The target is a DUF302 domain-containing protein from unclassified Gammaproteobacteria.

Target sequence: MLFCLLPNSVLAENIDAQFKPLKTGGAWVYSVKAEFDDVKDSVVEAIESRGMVISYVSHAESMLARTASTIGGKVVYSDAEVLLFCKANLAHRLVEANPHNLVLCPYAMSVYALADEPARIYVGIRAPQTKVAEYRAVHDLLVGVIVEALAEQ

Starting nanobody, numbered sequentially along the chain: QVQLQESGGGLVQPGGSLRLSCAASGRGLSIYYLGWFRQAPGKGREFVASISWLDGSTDYTDSVKGRFTISRDNAKNTMYLQMNNLKPEDTATYYCARSRRSRPSRAESEYRHWGQGTQVTVSS

Structure prediction before any mutation:
């Protein structure tokens, strides 16, 4: 029985078509109903399987939660982490084209859940830098990471 | 998903030493913490030590500080706990665990993947 012999290209195209981002302000944001820890684990794996190293993790929800009452703010997130990473060959292309493109690395990918809907997990990136031609490959890489991670849910 | 397997437990006299290993398999540990917890009969699991897989930073509960050393070998995907000057109160089942988050914690609830445990008995 050959239940799983669909071509890889057909599966990849269908997965990409399933996930459309909310494009809002300076961000592209994808989401899925899932557990935070499962989505985060899948994002990390999708990054690492492409040969990238995550260099830093920001724990934004901790700082925001601790300070919310002091400044009269709301607790927005039940979970929020920002992963920072680069791909070496693409970073070299960016800065060789223009040394001031350094601001575009490392890449930031956020994984978060809203306090009022903890079962919906968001994965976000900055909107593509369309004025920097070399960034198109970076953006495509980041979208590929997200789509792979969400398809595992 | 990560799978964890402890080894190296045994029976040792007070003042002796043991080295525990935690071999990890499956998807990576890269930005997570690994920790050692222990559970004596009739008690809950308590934090012993943790290490960041990212930068190697460590944390120890007060009762083991200076006697136990946690370490990692990223190439072998293995964490170790060197336990020196063992005392009867160190007798417990020792568990390794991977954190849920990419931040340090001593709380059992902040760890999601657990090994099956290895017994350490310190007795004359």
């Amino acid at each position: 029985m050959l239940f799983c012999l669909l071509p890889n290209s057909v599966l990849a195209e269908n997965i990409d078509a399933q996930f459309k981002p909310l494009k809002t302000g300076g961000a592209w944001v994808y989401s899925v109903k899932a557990e935070f820890d499962d989505v985060k684990d899948s994002v990390v794996e999708a990054i690492e399987s492409r040969g990238m190293v995550i260099s830093y993790v920001s724990h934004a929800e901790s700082m925001l939660a601790r300070t919310a009452s002091t400044i009269g703010g709301k607790v927005v997130y039940s979970d929020a982490e920002v992963l920072l990473f680069c791909k070496a060959n693409l970073a070299h292309r960016l800065v060789e084209a223009n040394p001031h493109n350094l601001v575009l690395c490392p890449y930031a990918m956020s994984v978060y859940a809203l306090a009022d809907e903890p079962a919906r997990i968001y994965v976000g990136i900055r909107a593509p830098q369309t004025k920097v031609a070399e960034y198109r490959a970076v953006h495509d890489l980041l979208v590929g990471v997200i789509v792979e991670a969400l398809a595992e849910q | 998903q990560v799978q964890l397997q402890e080894s190296g437990g045994g029976l040792v006299q007070p003042g002796g030493s043991l080295r525990l290993s935690c071999a990890a398999s499956g998807r990576g540990l890269s930005i997570y913490y690994l920790g050692w917890f222990r559970q004596a009969p009739g008690k809950g699991r308590e934090f012993v030590a943790s290490i960041s897989w990212l930068d190697g930073s460590t944390d120890y509960t007060d009762s083991v500080k200076g006697r136990f050393t946690i370490s990692r070998d990223n190439a072998k995907n293995t964490m170790y706990l060197q336990m020196n000057n063992l005392k009867p109160e160190d007798t417990a089942t020792y568990y390794c665990a991977r954190s849920r988050r990419s931040r340090p914690s001593r709380a059992e609830s902040e760890y999601r993947h657990w090994g099956q445990g290895t017994q350490v008995t310190v007795s004359s």

All structures here are modeled, so every effect on binding is a prediction rather than a measurement.

## Mutant 1

What do R27→Y and I31→W, both in CDR1, do to the starting nanobody?

Result: The pair is expected to hurt. Neither version docks reliably, so contacts cannot explain the difference. The starting sequence remains the template, the best design so far.

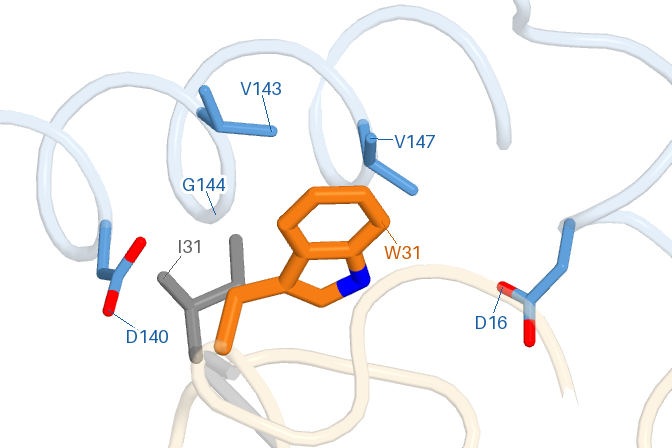
I31→W near target D16, D140, V143 and V147, with the old binder overlaid on the new pose (old side chain gray, new orange, target blue). Throughout, dashed lines are the polar contacts of just the one model drawn; the text follows the consensus of the predictions, so the two can differ.

## Mutant 2

How does Y32→F in CDR1 fare with S102→K in CDR3?

Result: The calculation disfavors them. They remove hydroxyls and add positive charge, but the binding position remains uncertain.

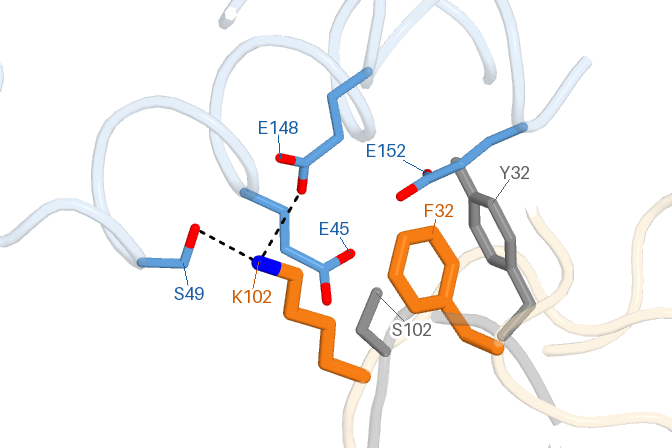
Y32→F and S102→K with target E45, S49, E148 and E152, the old binder overlaid on the new pose.

## Mutant 3

What about R98→K and S102→M in CDR3?

Result: These are predicted to weaken binding. Again there is no dependable interface to interpret, and the template stands.

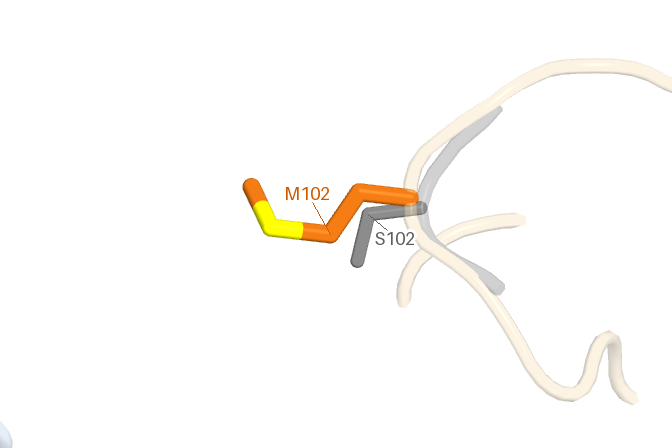
S102→M, the old binder overlaid on the new pose, with no target residue close enough to draw.

## Mutant 4

What happens with R27→K and Y33→A in CDR1?

Result: The pair is computed to be favorable and becomes the template. A well-defined pose appears, in which K27 lies against target D41 and forms a salt bridge with target E152. A33 makes no lasting contact. Lysine suits this acidic patch, but arginine was positive too, and removing the bulky tyrosine could matter as much.

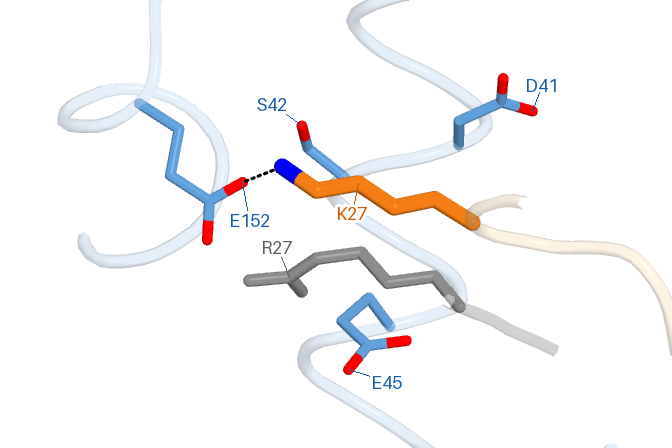
R27→K with target D41, S42, E45 and E152.

## Mutant 5

How do S30→D and R100→Q affect the new template?

Result: They are expected to hurt badly, and the pose becomes uncertain. S30 had hydrogen-bonded to target E48, which aspartate would probably repel. R100 had formed salt bridges with target D37 and D79, which neutral glutamine cannot do.

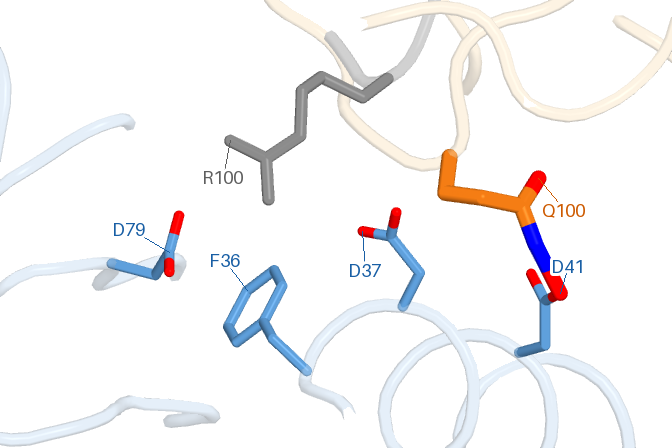
R100→Q with target F36, D37, D41 and D79.

## Mutant 6

What follows from I31→L with R112→Y in CDR3?

Result: Binding is predicted to weaken greatly, with no reliable docking. I31 had nestled against target K40, V44, I54 and V57, while R112 only grazed target D37. Leucine's different branching may fit poorly, or the lost positive charge may matter near this acidic surface.

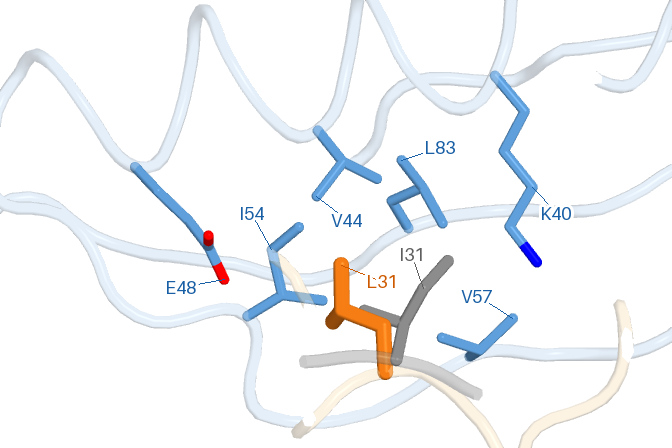
I31→L with target K40, V44, I54 and V57.

## Mutant 7

What if S30→H accompanies I31→W?

Result: The calculation strongly disfavors this mutant and cannot place it with confidence. Rings replace both the serine that bonded to target E48 and the isoleucine in the hydrophobic patch. Crowding is plausible at either site.

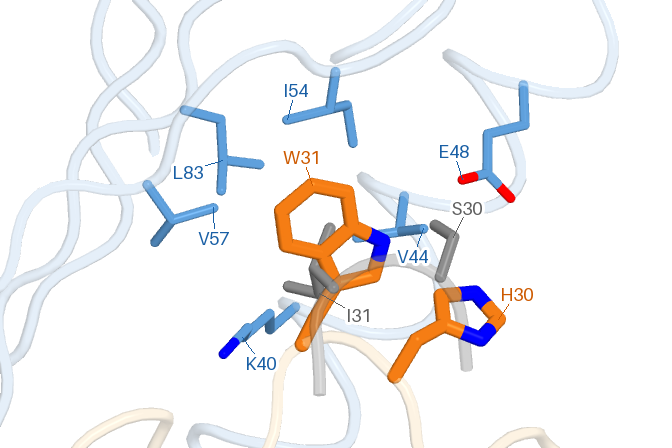
S30→H and I31→W with target V44, E48, I54 and V57.

## Mutant 8

What is the effect of Y32→I with R103→D in CDR3?

Result: The pair is computed to be highly unfavorable, leaving no settled pose. Y32 had rested against target K40 and D41 and hydrogen-bonded to D41, a bond isoleucine's side chain cannot make. R103 only brushed target H59, but reversing its charge may also be costly against a largely acidic face.

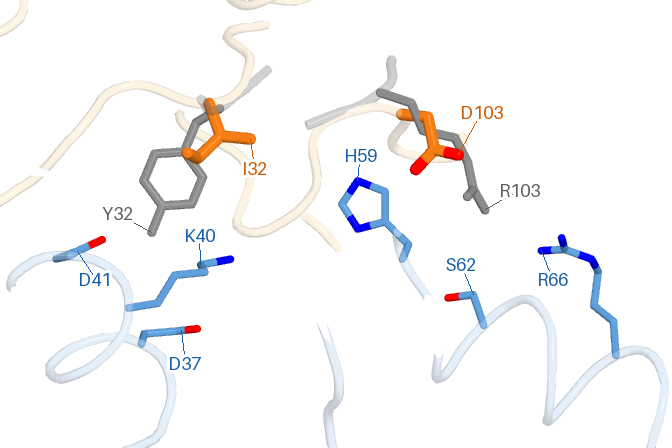
Y32→I and R103→D, overlaid on the earlier pose, with target K40, D41, H59 and S62.

## Mutant 9

How does the template respond to R98→Y and R100→T?

Result: A large loss of binding is predicted, and the docking is no longer dependable. R98 had paired with target D41, and R100 with target D37 and D79. Neutral replacements give up these salt bridges, the likely cause.

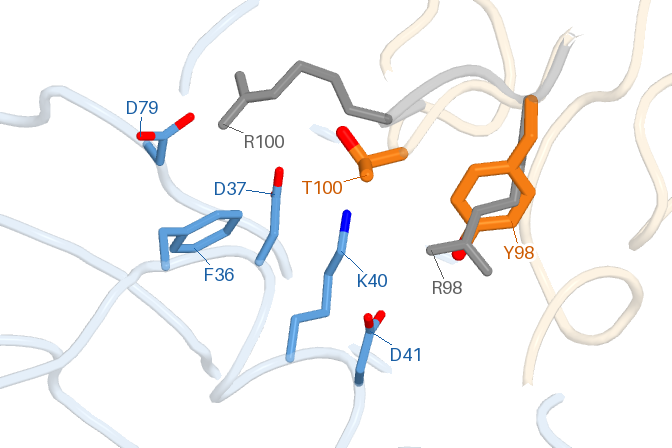
R98→Y and R100→T, overlaid on the earlier pose, with target D37, K40, D41 and D79.

## Mutant 10

What comes of I31→V with R101→K in CDR3?

Result: Together they are expected to help, and both enter the template. The smaller V31 keeps contact with target V44, I54 and V57 but leaves K40. K101 still lies against target H59, without arginine's salt bridges to target E61 and E81. These contacts do not explain the gain, and neither change can be credited alone.

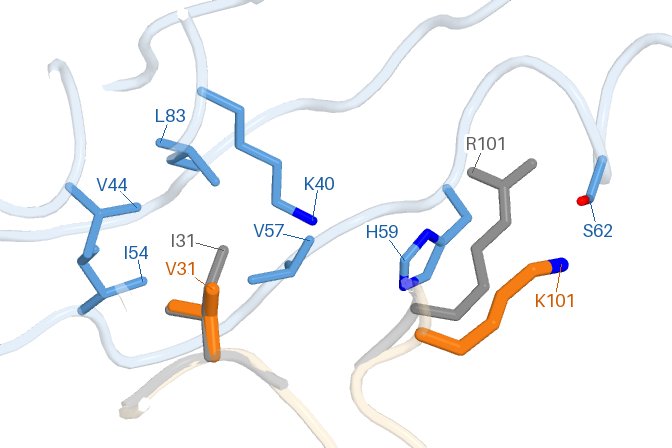
I31→V and R101→K with target V44, I54, V57 and H59.

## Mutant 11

What do V31→F and R100→K do?

Result: They are disfavored by the calculation, and the pose shifts. F31 still meets the hydrophobic patch and adds a backbone hydrogen bond to target K40. K100 touches target D37 but lacks arginine's salt bridges to D37 and D79.

Elsewhere, binder Y32 and R98 gain bonds to target D37, while K27 loses target E152 and S30 loses target E48. The larger ring or shorter cation may displace the loops.

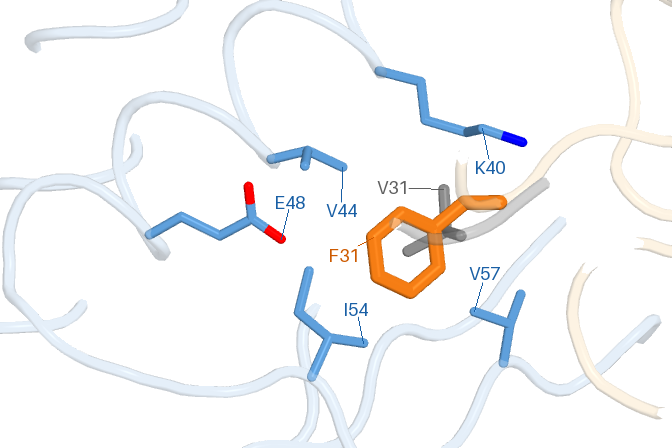
V31→F with target K40, V44, E48, I54 and V57.

## Mutant 12

What does S99→P in CDR3 do by itself?

Result: It is predicted to strengthen binding greatly and joins the template. Neither serine nor proline holds a contact with the target, but their neighbors rearrange. R98 gains a salt bridge to target D37 as R100 loses its own, K101 pairs with target D79, and S102 switches a hydrogen bond from target H59 to K40. Proline restricts the backbone, so it may hold the loop in a more suitable shape.

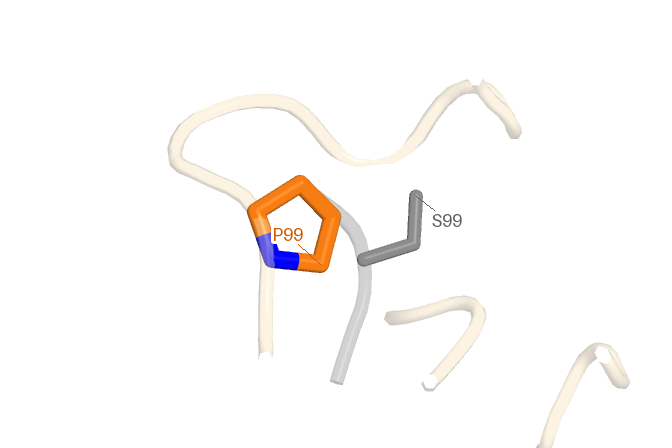
S99→P, with no target residue close enough to draw.

## Mutant 13

How do S30→N and V31→G fare?

Result: They are expected to hurt severely, and the pose is left in doubt. Glycine has no side chain to cover target V44, I54 and V57, and may loosen CDR1. Asparagine may not reproduce serine's hydrogen bond to target E48.

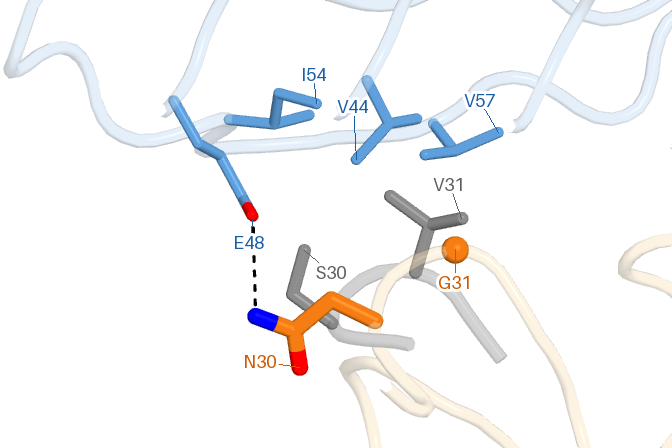
S30→N and V31→G with target V44, E48, I54 and V57.

## Mutant 14

What happens when G28→V is combined with Y32→S?

Result: The combination is computed to be very unfavorable. Like glycine, V28 only skims the target, now at V44 and E48. S32 loses tyrosine's packing against target K40 and D41 and its hydrogen bond to D41, probably because it is too short. K27 also leaves target E45, and R98 loses its bridge to target D37.

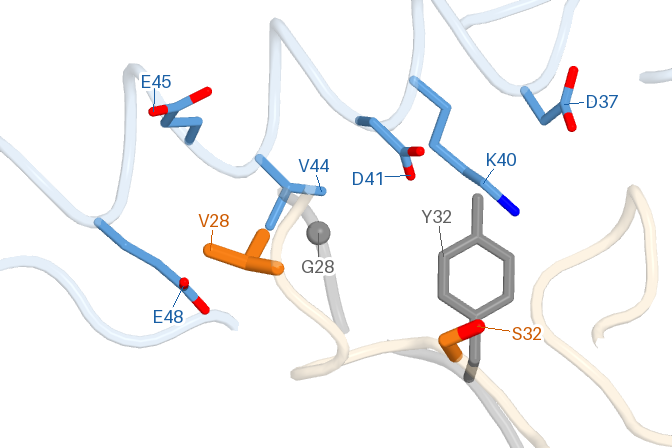
G28→V and Y32→S with target K40, D41, V44 and E48.

## Mutant 15

What is the effect of K27→N alone?

Result: Predicted binding weakens sharply, and no trustworthy pose remains. K27 had stretched along target D41 and E45 and formed a salt bridge with target E152. Asparagine is shorter and neutral, suggesting that reach, charge or both matter here.

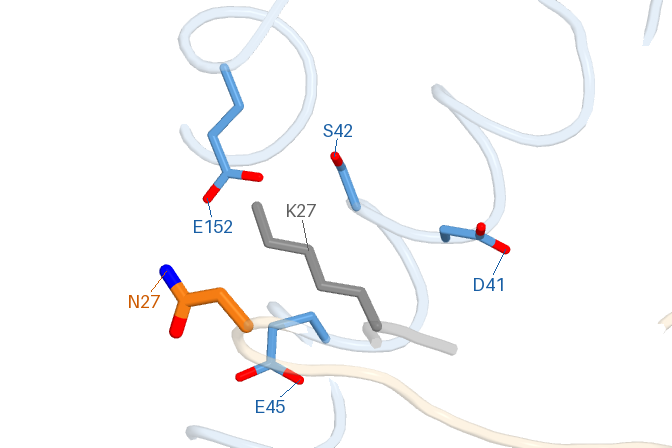
K27→N, overlaid on the earlier pose, with target D41, S42, E45 and E152.

## Mutant 16

What about G28→Y with L54→M in CDR2?

Result: The calculation strongly disfavors the pair. M54 rests against target Y56 as leucine did, and Y28 makes only glancing contact with target E45 and E48. Binder K27 loses its contact with target D41, while binder R103 presses against target S62 and nears the like-charged target R66. Bulk at position 28 may disturb the fit, though its effect is not isolated.

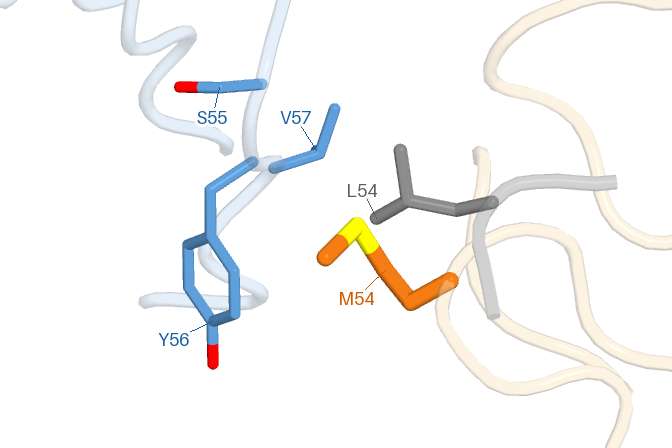
L54→M with target S55, Y56 and V57, the old binder overlaid on the new pose.

## Mutant 17

What do V31→I and R103→K do?

Result: They are predicted to weaken binding greatly, and the docking becomes unreliable. V31 had covered target V44, I54 and V57, while R103 lay against target H59 and hydrogen-bonded to target S62. Isoleucine was accommodated in an earlier template, so suspicion falls on losing arginine's broad guanidinium group, but either change could be responsible.

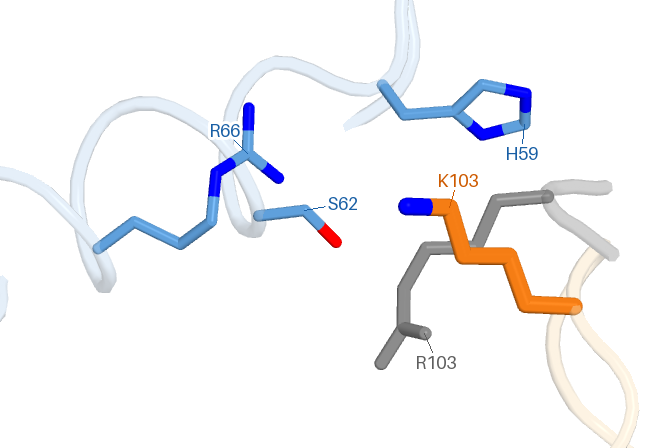
R103→K with target H59, S62 and R66.

## What this target wants

The best design is mutant 12, carrying R27→K, I31→V, Y33→A, S99→P and R101→K. It is predicted to bind far better than the start, through a confidently modeled interface.

Final sequence: QVQLQESGGGLVQPGGSLRLSCAASGKGLSVYALGWFRQAPGKGREFVASISWLDGSTDYTDSVKGRFTISRDNAKNTMYLQMNNLKPEDTATYYCARPRKSRPSRAESEYRHWGQGTQVTVSS

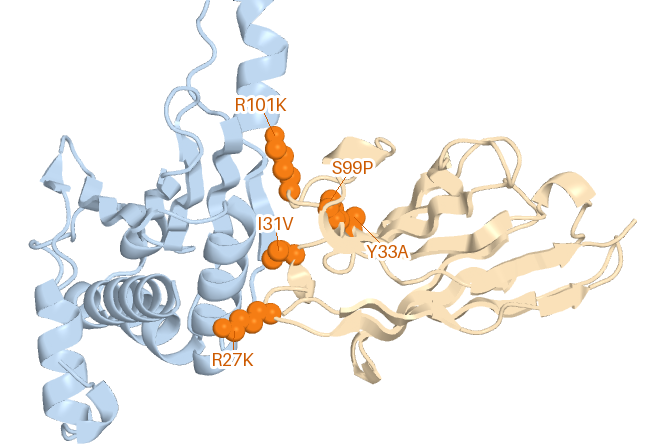
The final complex, with the target pale blue, the binder pale orange and the side chains that differ from the start as orange spheres.

The predictions favor positive side chains facing the target's acidic residues. Binder K27 pairs with target E152, R98 with D37 and D41, R100 with D79, K101 with E61 and D79, and R112 with D37 and D38.

They also favor a compact hydrophobic residue at binder position 31, against target V44, I54 and V57, with binder L54 against target Y56. Hydrogen bonds complete the interface, from binder S30 to target E48, Y32 to D41, S102 to K40 and E81, R103 to S62, and H113 to D37. Proline at binder position 99 is favored without any steady contact, probably for the shape it gives CDR3.

The calculations argue against neutralizing binder positions 27, 98 or 100, removing the ring at 32, replacing S30, enlarging G28, or putting glycine or an aromatic residue at 31. Lysine and arginine should not be assumed interchangeable. Only S99→P and K27→N were tried alone, so the other lessons are less certain.